Substitutions in a minibinder against bleomycin resistance protein

The target is bleomycin resistance protein from Flavobacterium.

Target sequence: MIEHIHPKLPMRNRAQTVEFYEKFLKFADVSAMPYPEYLILEKDNCELHFFLFENLVPEENYGQIYLRVRDIKSFYNELLSRNVPIHPNGNLEEKPWGQLEFSMLDPDNNLLTFGESL

Starting binder: MLEVRIFDFEDGLTLTIFNLDVSRYTSVRADEAAETLYRIFEAEAEEEGREMPDYEAFLEEVFGEGDLESLERFLDEQGIRYQVFDLN

The predicted pose of the binder on its target:
């Protein structure tokens, strides 16, 4: 039985990744030990894992995750109220595939897409 | 058209540069931003038939003292829209 799935994304700077996700998305650092090469963030019983890749070229990063959210309009408006950096072309919008979505980039060009079924 | 976001992390500045005309973006540390911006401006100047300053002169304009105020002044002078996000 598979119990959980946790995305693993590259990061160039552990401290900056922690700062970004804590400030803007209210993730918490739940790493058991502060290894510089690995990071585990948690929010709402969901985990994101990051591995250190200092030589990452951001333009070549294909890291992407899709976050299913509940009450996406309220979630989006709360982010806007805190001046969270939404992707300039990724404002909340109905998509042809039946989802209401918005997106943002993290410091390493990992793409986070948030969605809810219409 | 370019749009820039400056993230003021505790250990330094990082820029996300959006080239909205071609739907491309990159994220670079401030000490790498000059080369990235120069390449973008060079490509634009070539398509428009304009001359560019050499890279050393461009570096002086972008990095001045290499701090947030120098970057903001440069972006304002270029007419590039930007936002600053303070994470400290």
């Amino acid at each position: 039985m598979i119990e959980h799935i946790h995305p693993k994304l590259p990061m160039r700077n552990r401290a900056q990744t922690v700062e970004f996700y804590e400030k803007f998305l209210k993730f918490a650092d739940v790493s058991a030990m502060p290894y510089p090469e690995y990071l585990i963030l948690e929010k709402d019983n969901c985990e994101l894992h990051f591995f250190l890749f200092e030589n990452l070229v951001p333009e070549e990063n294909y890291g992407q995750i899709y976050l299913r959210v509940r009450d996406i309009k309220s979630f989006y408006n709360e982010l806007l109220s805190r001046n969270v950096p939404i992707h300039p072309n990724g404002n909340l919008e109905e998509k042809p595939w039946g989802q209401l979505e918005f997106s943002m980039l993290d410091p390493d060009n990992n793409l986070l897409t948030f969605g809810e079924s219409l | 058209m370019l749009e820039v976001r400056i993230f003021d992390f505790e250990d330094g500045l990082t820029l996300t540069i959006f080239n909205l005309d071609v739907s491309r973006y990159t994220s670079v540390r401030a000490d790498e931003a000059a080369e990235t911006l120069y390449r973008i401006f060079e490509a634009e100047a070539e398509e428009e038939g304009r001359e560019m300053p050499d890279y050393e002169a461009f570096l002086e304009e972008v990095f001045g003292e290499g701090d947030l105020e120098s970057l903001e002044r440069f972006l304002d002078e270029q007419g590039i829209r930007y936002q600053v996000f303070d994470l400290n």

All structures and binding outcomes here come from computed models of the complex, not from measurements.

1. What do p.Arg5Ile and p.Tyr25Leu, in the binder's first and third strands, do together? Predicted binding is greatly reduced, and the starting design remains the incumbent. Arg5 lies against the target's Pro85 and Pro88 and hydrogen-bonds to its Ile86 backbone, while Tyr25 meets target Leu105 and Asn109. The shorter aliphatic replacements may fill these sites poorly, but the mutant cannot be placed reliably, and neither substitution can be blamed alone.

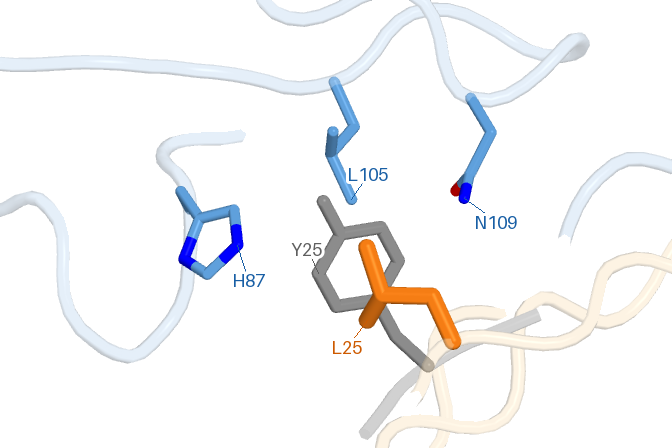
The site of p.Tyr25Leu with target His87, Leu105 and Asn109; in close-ups the old side chain is gray, the new one orange and target residues blue. Throughout, dashed lines are the polar contacts of just the one model drawn; a bond that most other predictions lack is treated as absent in the text.

2. How does p.Arg29Tyr, in the third strand, fare? Predicted binding is improved, making this mutant the incumbent. Arg29 has no lasting contact with the target, whereas tyrosine grazes the target's Arg12, Asn13 and Gln16. Binder Asp11 stops resting against Gln16. Such light contacts explain little, though removing a positive charge near Arg12 may help.

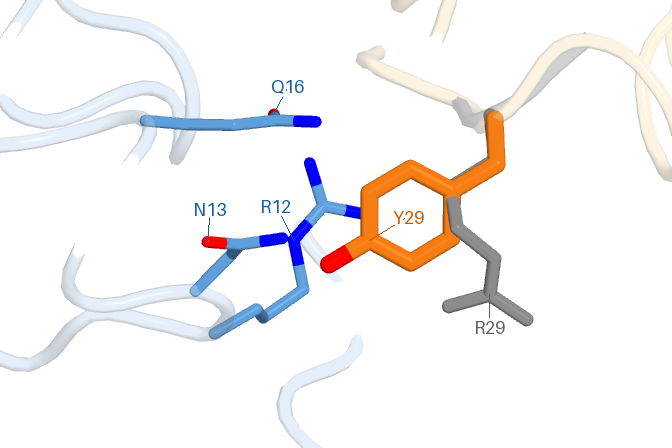
The site of p.Arg29Tyr with target Arg12, Asn13 and Gln16.

3. What follows from p.Leu20Arg in a loop and p.Phe85Leu in the fourth strand? The mutant is a poorer predicted binder and is set aside. Arg20 trades leucine's contact with target Pro88 for a hydrogen bond to target Asn89. Binder Leu85 keeps the target's Pro85 but loses its Phe24. Binder Phe18 shifts from target Leu105 to Asn89, and binder Tyr25 gains Pro88. The new contacts apparently do not repay the lost hydrophobic ones.

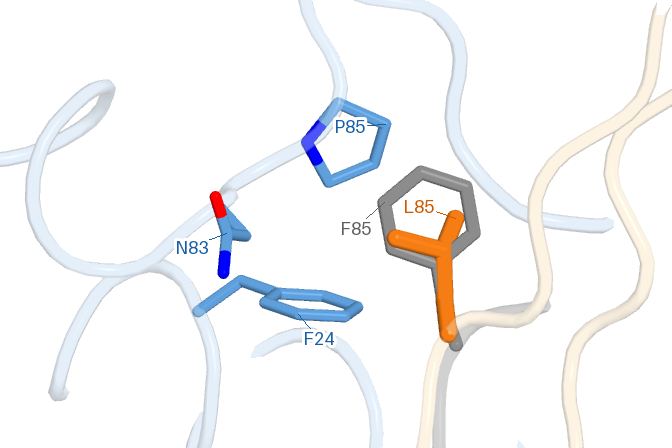
The site of p.Phe85Leu with target Phe24, Asn83 and Pro85.

4. What happens with p.Arg5Tyr and p.Phe7Arg, both in the first strand? The predicted effect is strongly negative, so the incumbent stays. No dependable bound arrangement emerges. Phe7 normally sits against the target's Phe20, Phe24 and Pro85, and putting a charge into that greasy patch is a plausible cause, although Tyr5 is not tested separately.

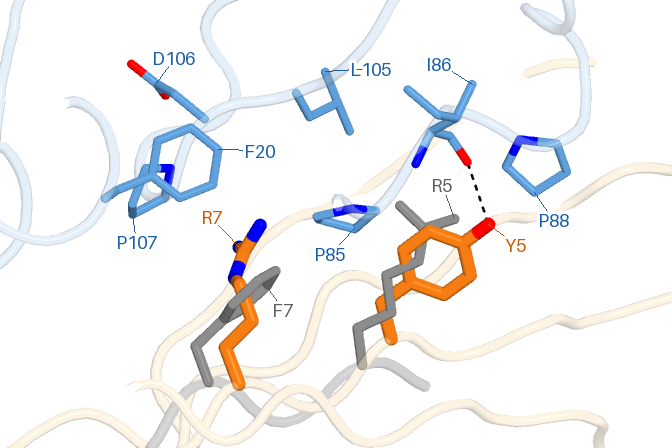
The sites of p.Arg5Tyr and p.Phe7Arg with target Phe20, Pro85, Ile86, Pro88 and Leu105 to Pro107.

5. And p.Phe7Leu on its own? Predicted binding is sharply reduced, and the substitution is dropped. Leucine still touches target Phe20 and picks up Pro107, but lets go of Phe24 and Pro85. Binder Tyr25 also loses a backbone hydrogen bond to target Asn109. Hydrophobicity alone seems insufficient here, with an aromatic ring needed to span the patch.

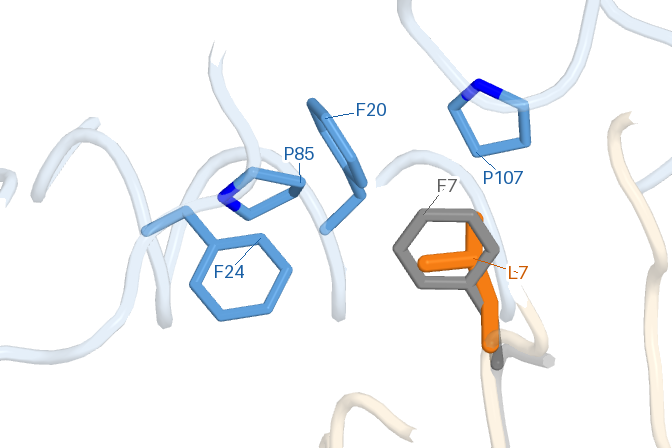
The site of p.Phe7Leu with target Phe20, Phe24, Pro85 and Pro107.

6. What comes of p.Arg5Phe with p.Phe18Tyr, in the first and second strands? This is a better predicted binder, and both substitutions join the incumbent. Phe5 gives up arginine's hydrogen bond but lies along the target's Pro85, Ile86 and Pro88. Tyr18 retains target Pro88 and Leu105 and adds His87. Elsewhere, binder Glu3 gains Pro88, Asp11 regains Gln16 and Tyr25 reaches His87. Aromatic faces stack well on prolines, which may explain the gain, though the credit belongs to the pair.

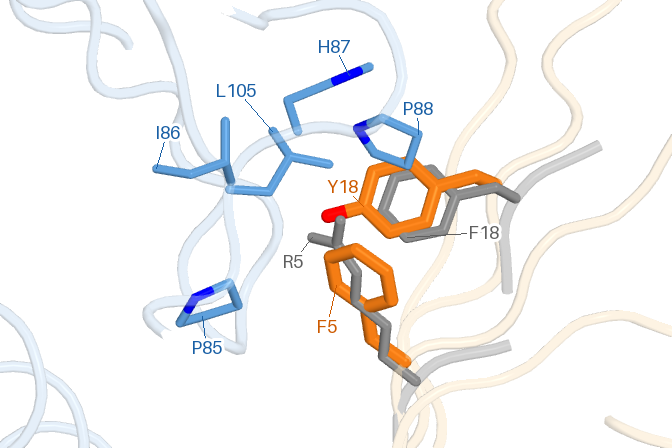
The sites of p.Arg5Phe and p.Phe18Tyr with target Pro85 to Pro88 and Leu105.

7. How do p.Tyr18Gln and p.Phe85His compare with the incumbent? They make a far poorer predicted binder, and neither is kept. The model finds no trustworthy placement. Tyr18 covers target His87, Pro88 and Leu105, and binder Phe85 covers target Phe24, Asn83 and Pro85. Smaller, more polar side chains probably suit these largely nonpolar surfaces less well.

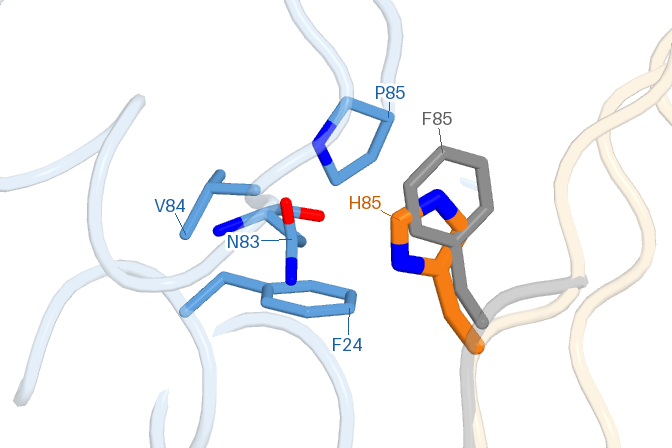
The site of p.Phe85His with target Phe24, Asn83, Val84 and Pro85.

8. What about p.Tyr29Arg together with p.Leu87Gln, near the binder's C-terminus? Predicted binding is much reduced, and the incumbent stands. Restoring Arg29 undoes the earlier improvement and removes a contact with target Arg12. Leu87 rests on the target's helical Glu19, Lys23 and Phe24, of which glutamine keeps only Phe24. Both losses may contribute.

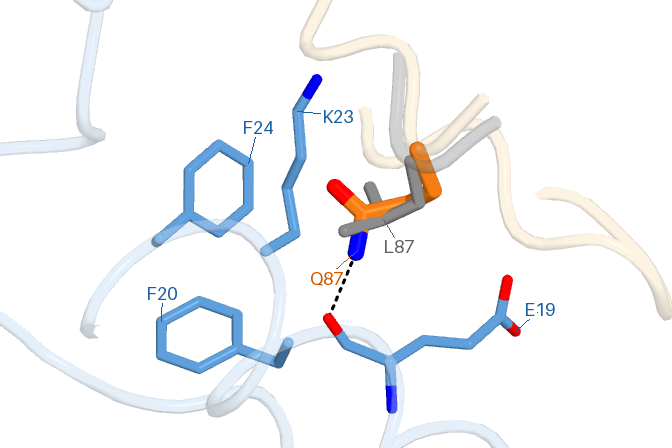
The site of p.Leu87Gln with target Glu19, Phe20, Lys23 and Phe24.

9. What is the effect of p.Phe9Leu, in the first strand, with p.Tyr29Glu? The predicted effect is heavily negative, and both are discarded. The bound position becomes uncertain. Phe9 nestles among the target's Gln16, Glu19, Phe20 and Pro107, a space leucine may underfill. Glutamate could in principle pair with target Arg12, but there is no sign that it compensates.

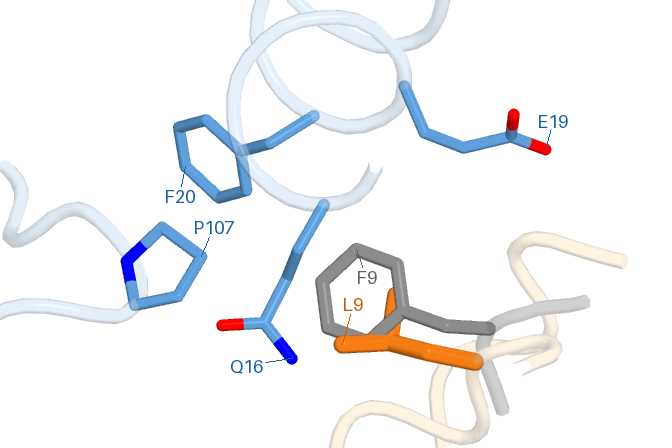
The site of p.Phe9Leu with target Gln16, Glu19, Phe20 and Pro107.

10. How does a mutant carrying p.Tyr18His and p.Tyr29Phe do? Its predicted binding is greatly reduced, leaving the incumbent in place. His18 holds only target Pro88, losing His87 and Leu105, while Phe29 keeps target Arg12 and adds Asn13. The binder's Phe5, Asp11 and Tyr25 lose contact with Ile86, Gln16 and His87, respectively. The contacts point to the smaller ring at 18 as the likelier cause.

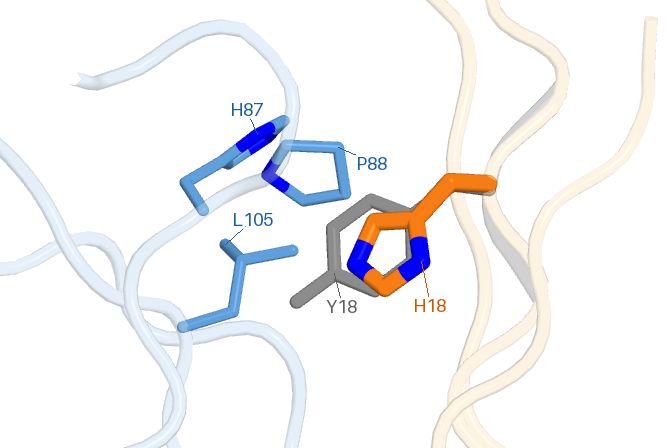
The site of p.Tyr18His with target His87, Pro88 and Leu105.

11. What do p.Glu3Asp and p.Phe7Tyr do to the first strand's hold? Predicted binding is improved, and both are carried forward in a new incumbent. Asp3 touches target Pro88 as glutamate did, and Tyr7 preserves the contacts with target Phe20, Phe24 and Pro85. The site evidently accommodates a hydroxyl on the ring, but the unchanged contacts do not explain the gain.

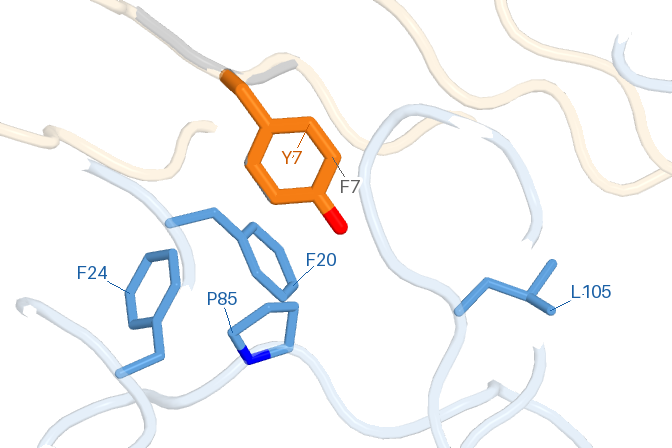
The site of p.Phe7Tyr with target Phe20, Phe24, Pro85 and Leu105.

12. What results from p.Phe9Met with p.Leu87Phe? A much poorer predicted binder results, and it is not retained. The complex cannot be modelled with confidence. Flexible methionine may fail to replace the ring between target Phe20 and Pro107, or phenylalanine may crowd target Lys23 and Phe24.

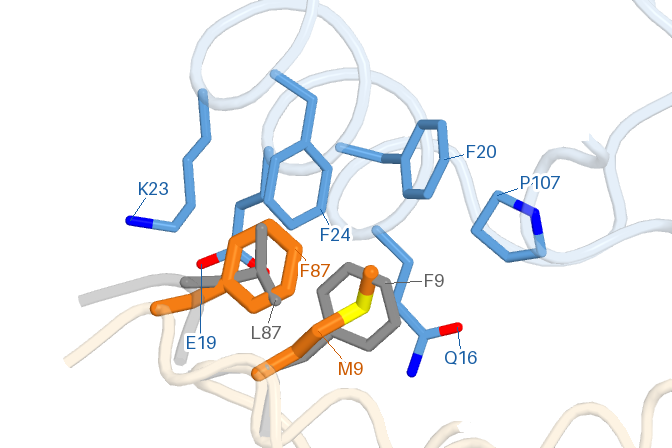
The sites of p.Phe9Met and p.Leu87Phe with target Gln16, Glu19, Phe20, Lys23, Phe24 and Pro107.

13. What happens when the fourth strand takes p.Phe85Tyr and p.Asp86His? Predicted binding is essentially unchanged, so the incumbent is kept. Tyr85 meets the same target residues as phenylalanine: Phe24, Asn83 and Pro85. Binder position 86 only brushes target Lys23 with either side chain. Keeping a large ring at 85 appears sufficient.

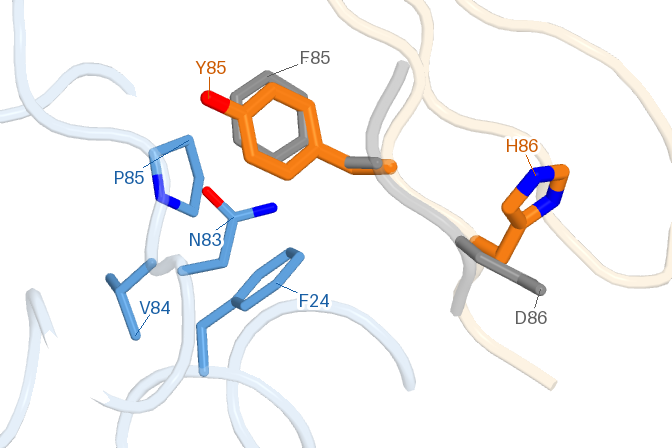
The sites of p.Phe85Tyr and p.Asp86His with target Phe24, Asn83, Val84 and Pro85.

14. And p.Phe5Tyr with p.Tyr25Trp? The predicted effect is about neutral, and neither is adopted. Tyr5 keeps the target's Pro85, Ile86 and Pro88 and adds a hydrogen bond to the Ile86 backbone. Trp25 retains target His87 and Leu105 and the backbone hydrogen bond to Asn109. Both sites seem to tolerate another aromatic, with no net reward for the extra bond or bulk.

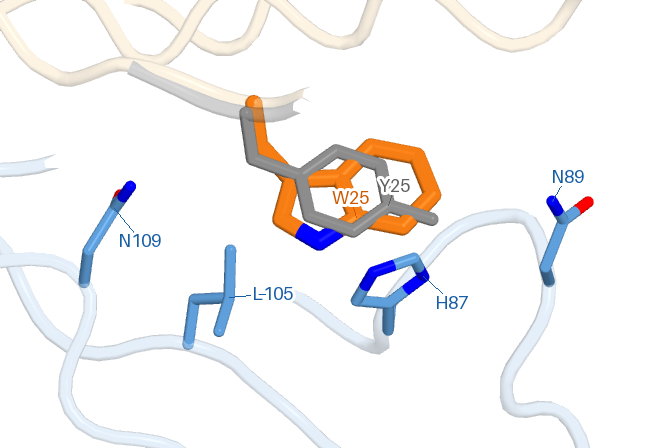
The site of p.Tyr25Trp with target His87, Asn89, Leu105 and Asn109.

15. How does p.Tyr18Val fare alongside p.Phe85Tyr? Predicted binding is severely reduced, and the incumbent holds. Valine reaches target Pro88 but not His87 or Leu105. Tyr85 again preserves its contacts and was tolerated in mutant 13, so the short side chain at 18 is probably responsible.

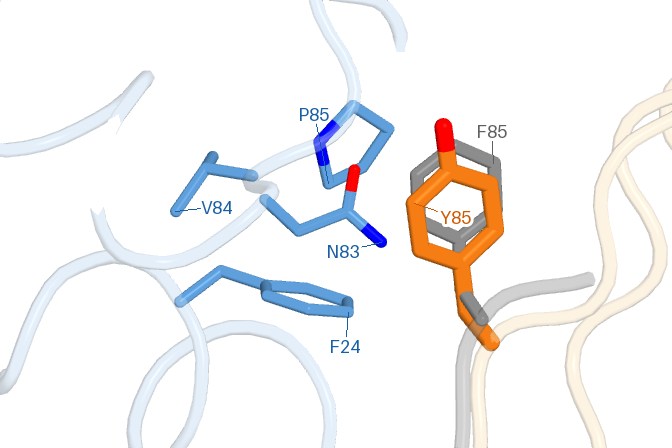
The site of p.Phe85Tyr with target Phe24, Asn83, Val84 and Pro85.

16. What does p.Glu10Leu, in the loop after the first strand, do? The predicted effect is strongly negative, and Glu10 stays. Glutamate sits near the like-charged target Glu19, yet makes a backbone hydrogen bond to it. Leucine removes the repulsion but holds no stable contact. Binder Phe9 slips from target Phe20 and Pro107 toward Ala15, and binder Asp11 loses its hydrogen bond to target Asn13. A new backbone hydrogen bond from binder Asp86 to target Lys23 does not compensate. Glu10 may help hold the loop in a shape that seats its neighbours.

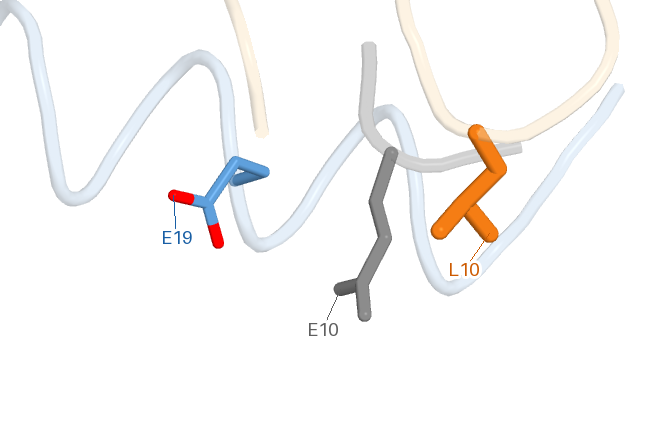
The site of p.Glu10Leu with target Glu19.

The best design is mutant 11, which carries p.Glu3Asp, p.Arg5Phe, p.Phe7Tyr, p.Phe18Tyr and p.Arg29Tyr. It is a far better predicted binder than the start, with a confidently modelled interface.

Final binder: MLDVFIYDFEDGLTLTIYNLDVSRYTSVYADEAAETLYRIFEAEAEEEGREMPDYEAFLEEVFGEGDLESLERFLDEQGIRYQVFDLN

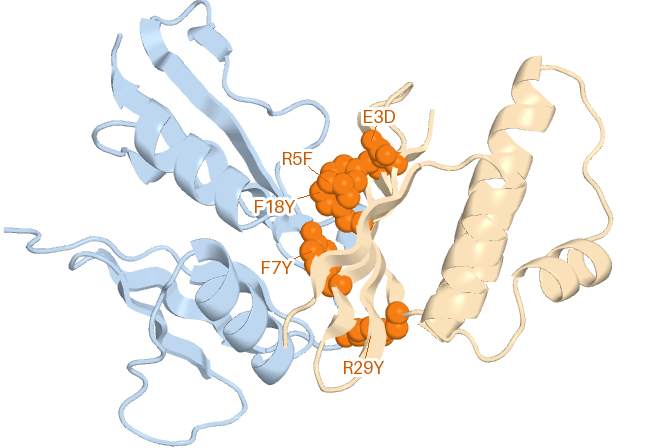
The whole final complex, with the target pale blue, the binder pale orange and side chains that differ from the start as orange spheres.

The predictions favor a binder that lays large aromatic rings across this target's nonpolar surface. Binder positions 7 and 85 take tyrosine or phenylalanine against target Phe24 and Pro85, and Phe9 fits between target Phe20 and Pro107. Phenylalanine or tyrosine at 5, tyrosine at 18 and tyrosine or tryptophan at 25 cover the target's Pro85 to Pro88 loop and Leu105. Leucine suits binder positions 20 and 87, and tyrosine is preferred over arginine at 29.

Around these, the models retain polar links from binder Glu10 to target Glu19, Asp11 to Asn13 and Gln16, Thr14 to Gln16, Arg24 to Glu59, and Ser27 to Arg12 and Pro107. They disfavor replacing the rings at 7, 9, 18, 25 and 85 with aliphatic, smaller polar or charged side chains, though most of that evidence comes from paired substitutions. They also disfavor leucine at 10, despite the apparent charge clash it removes.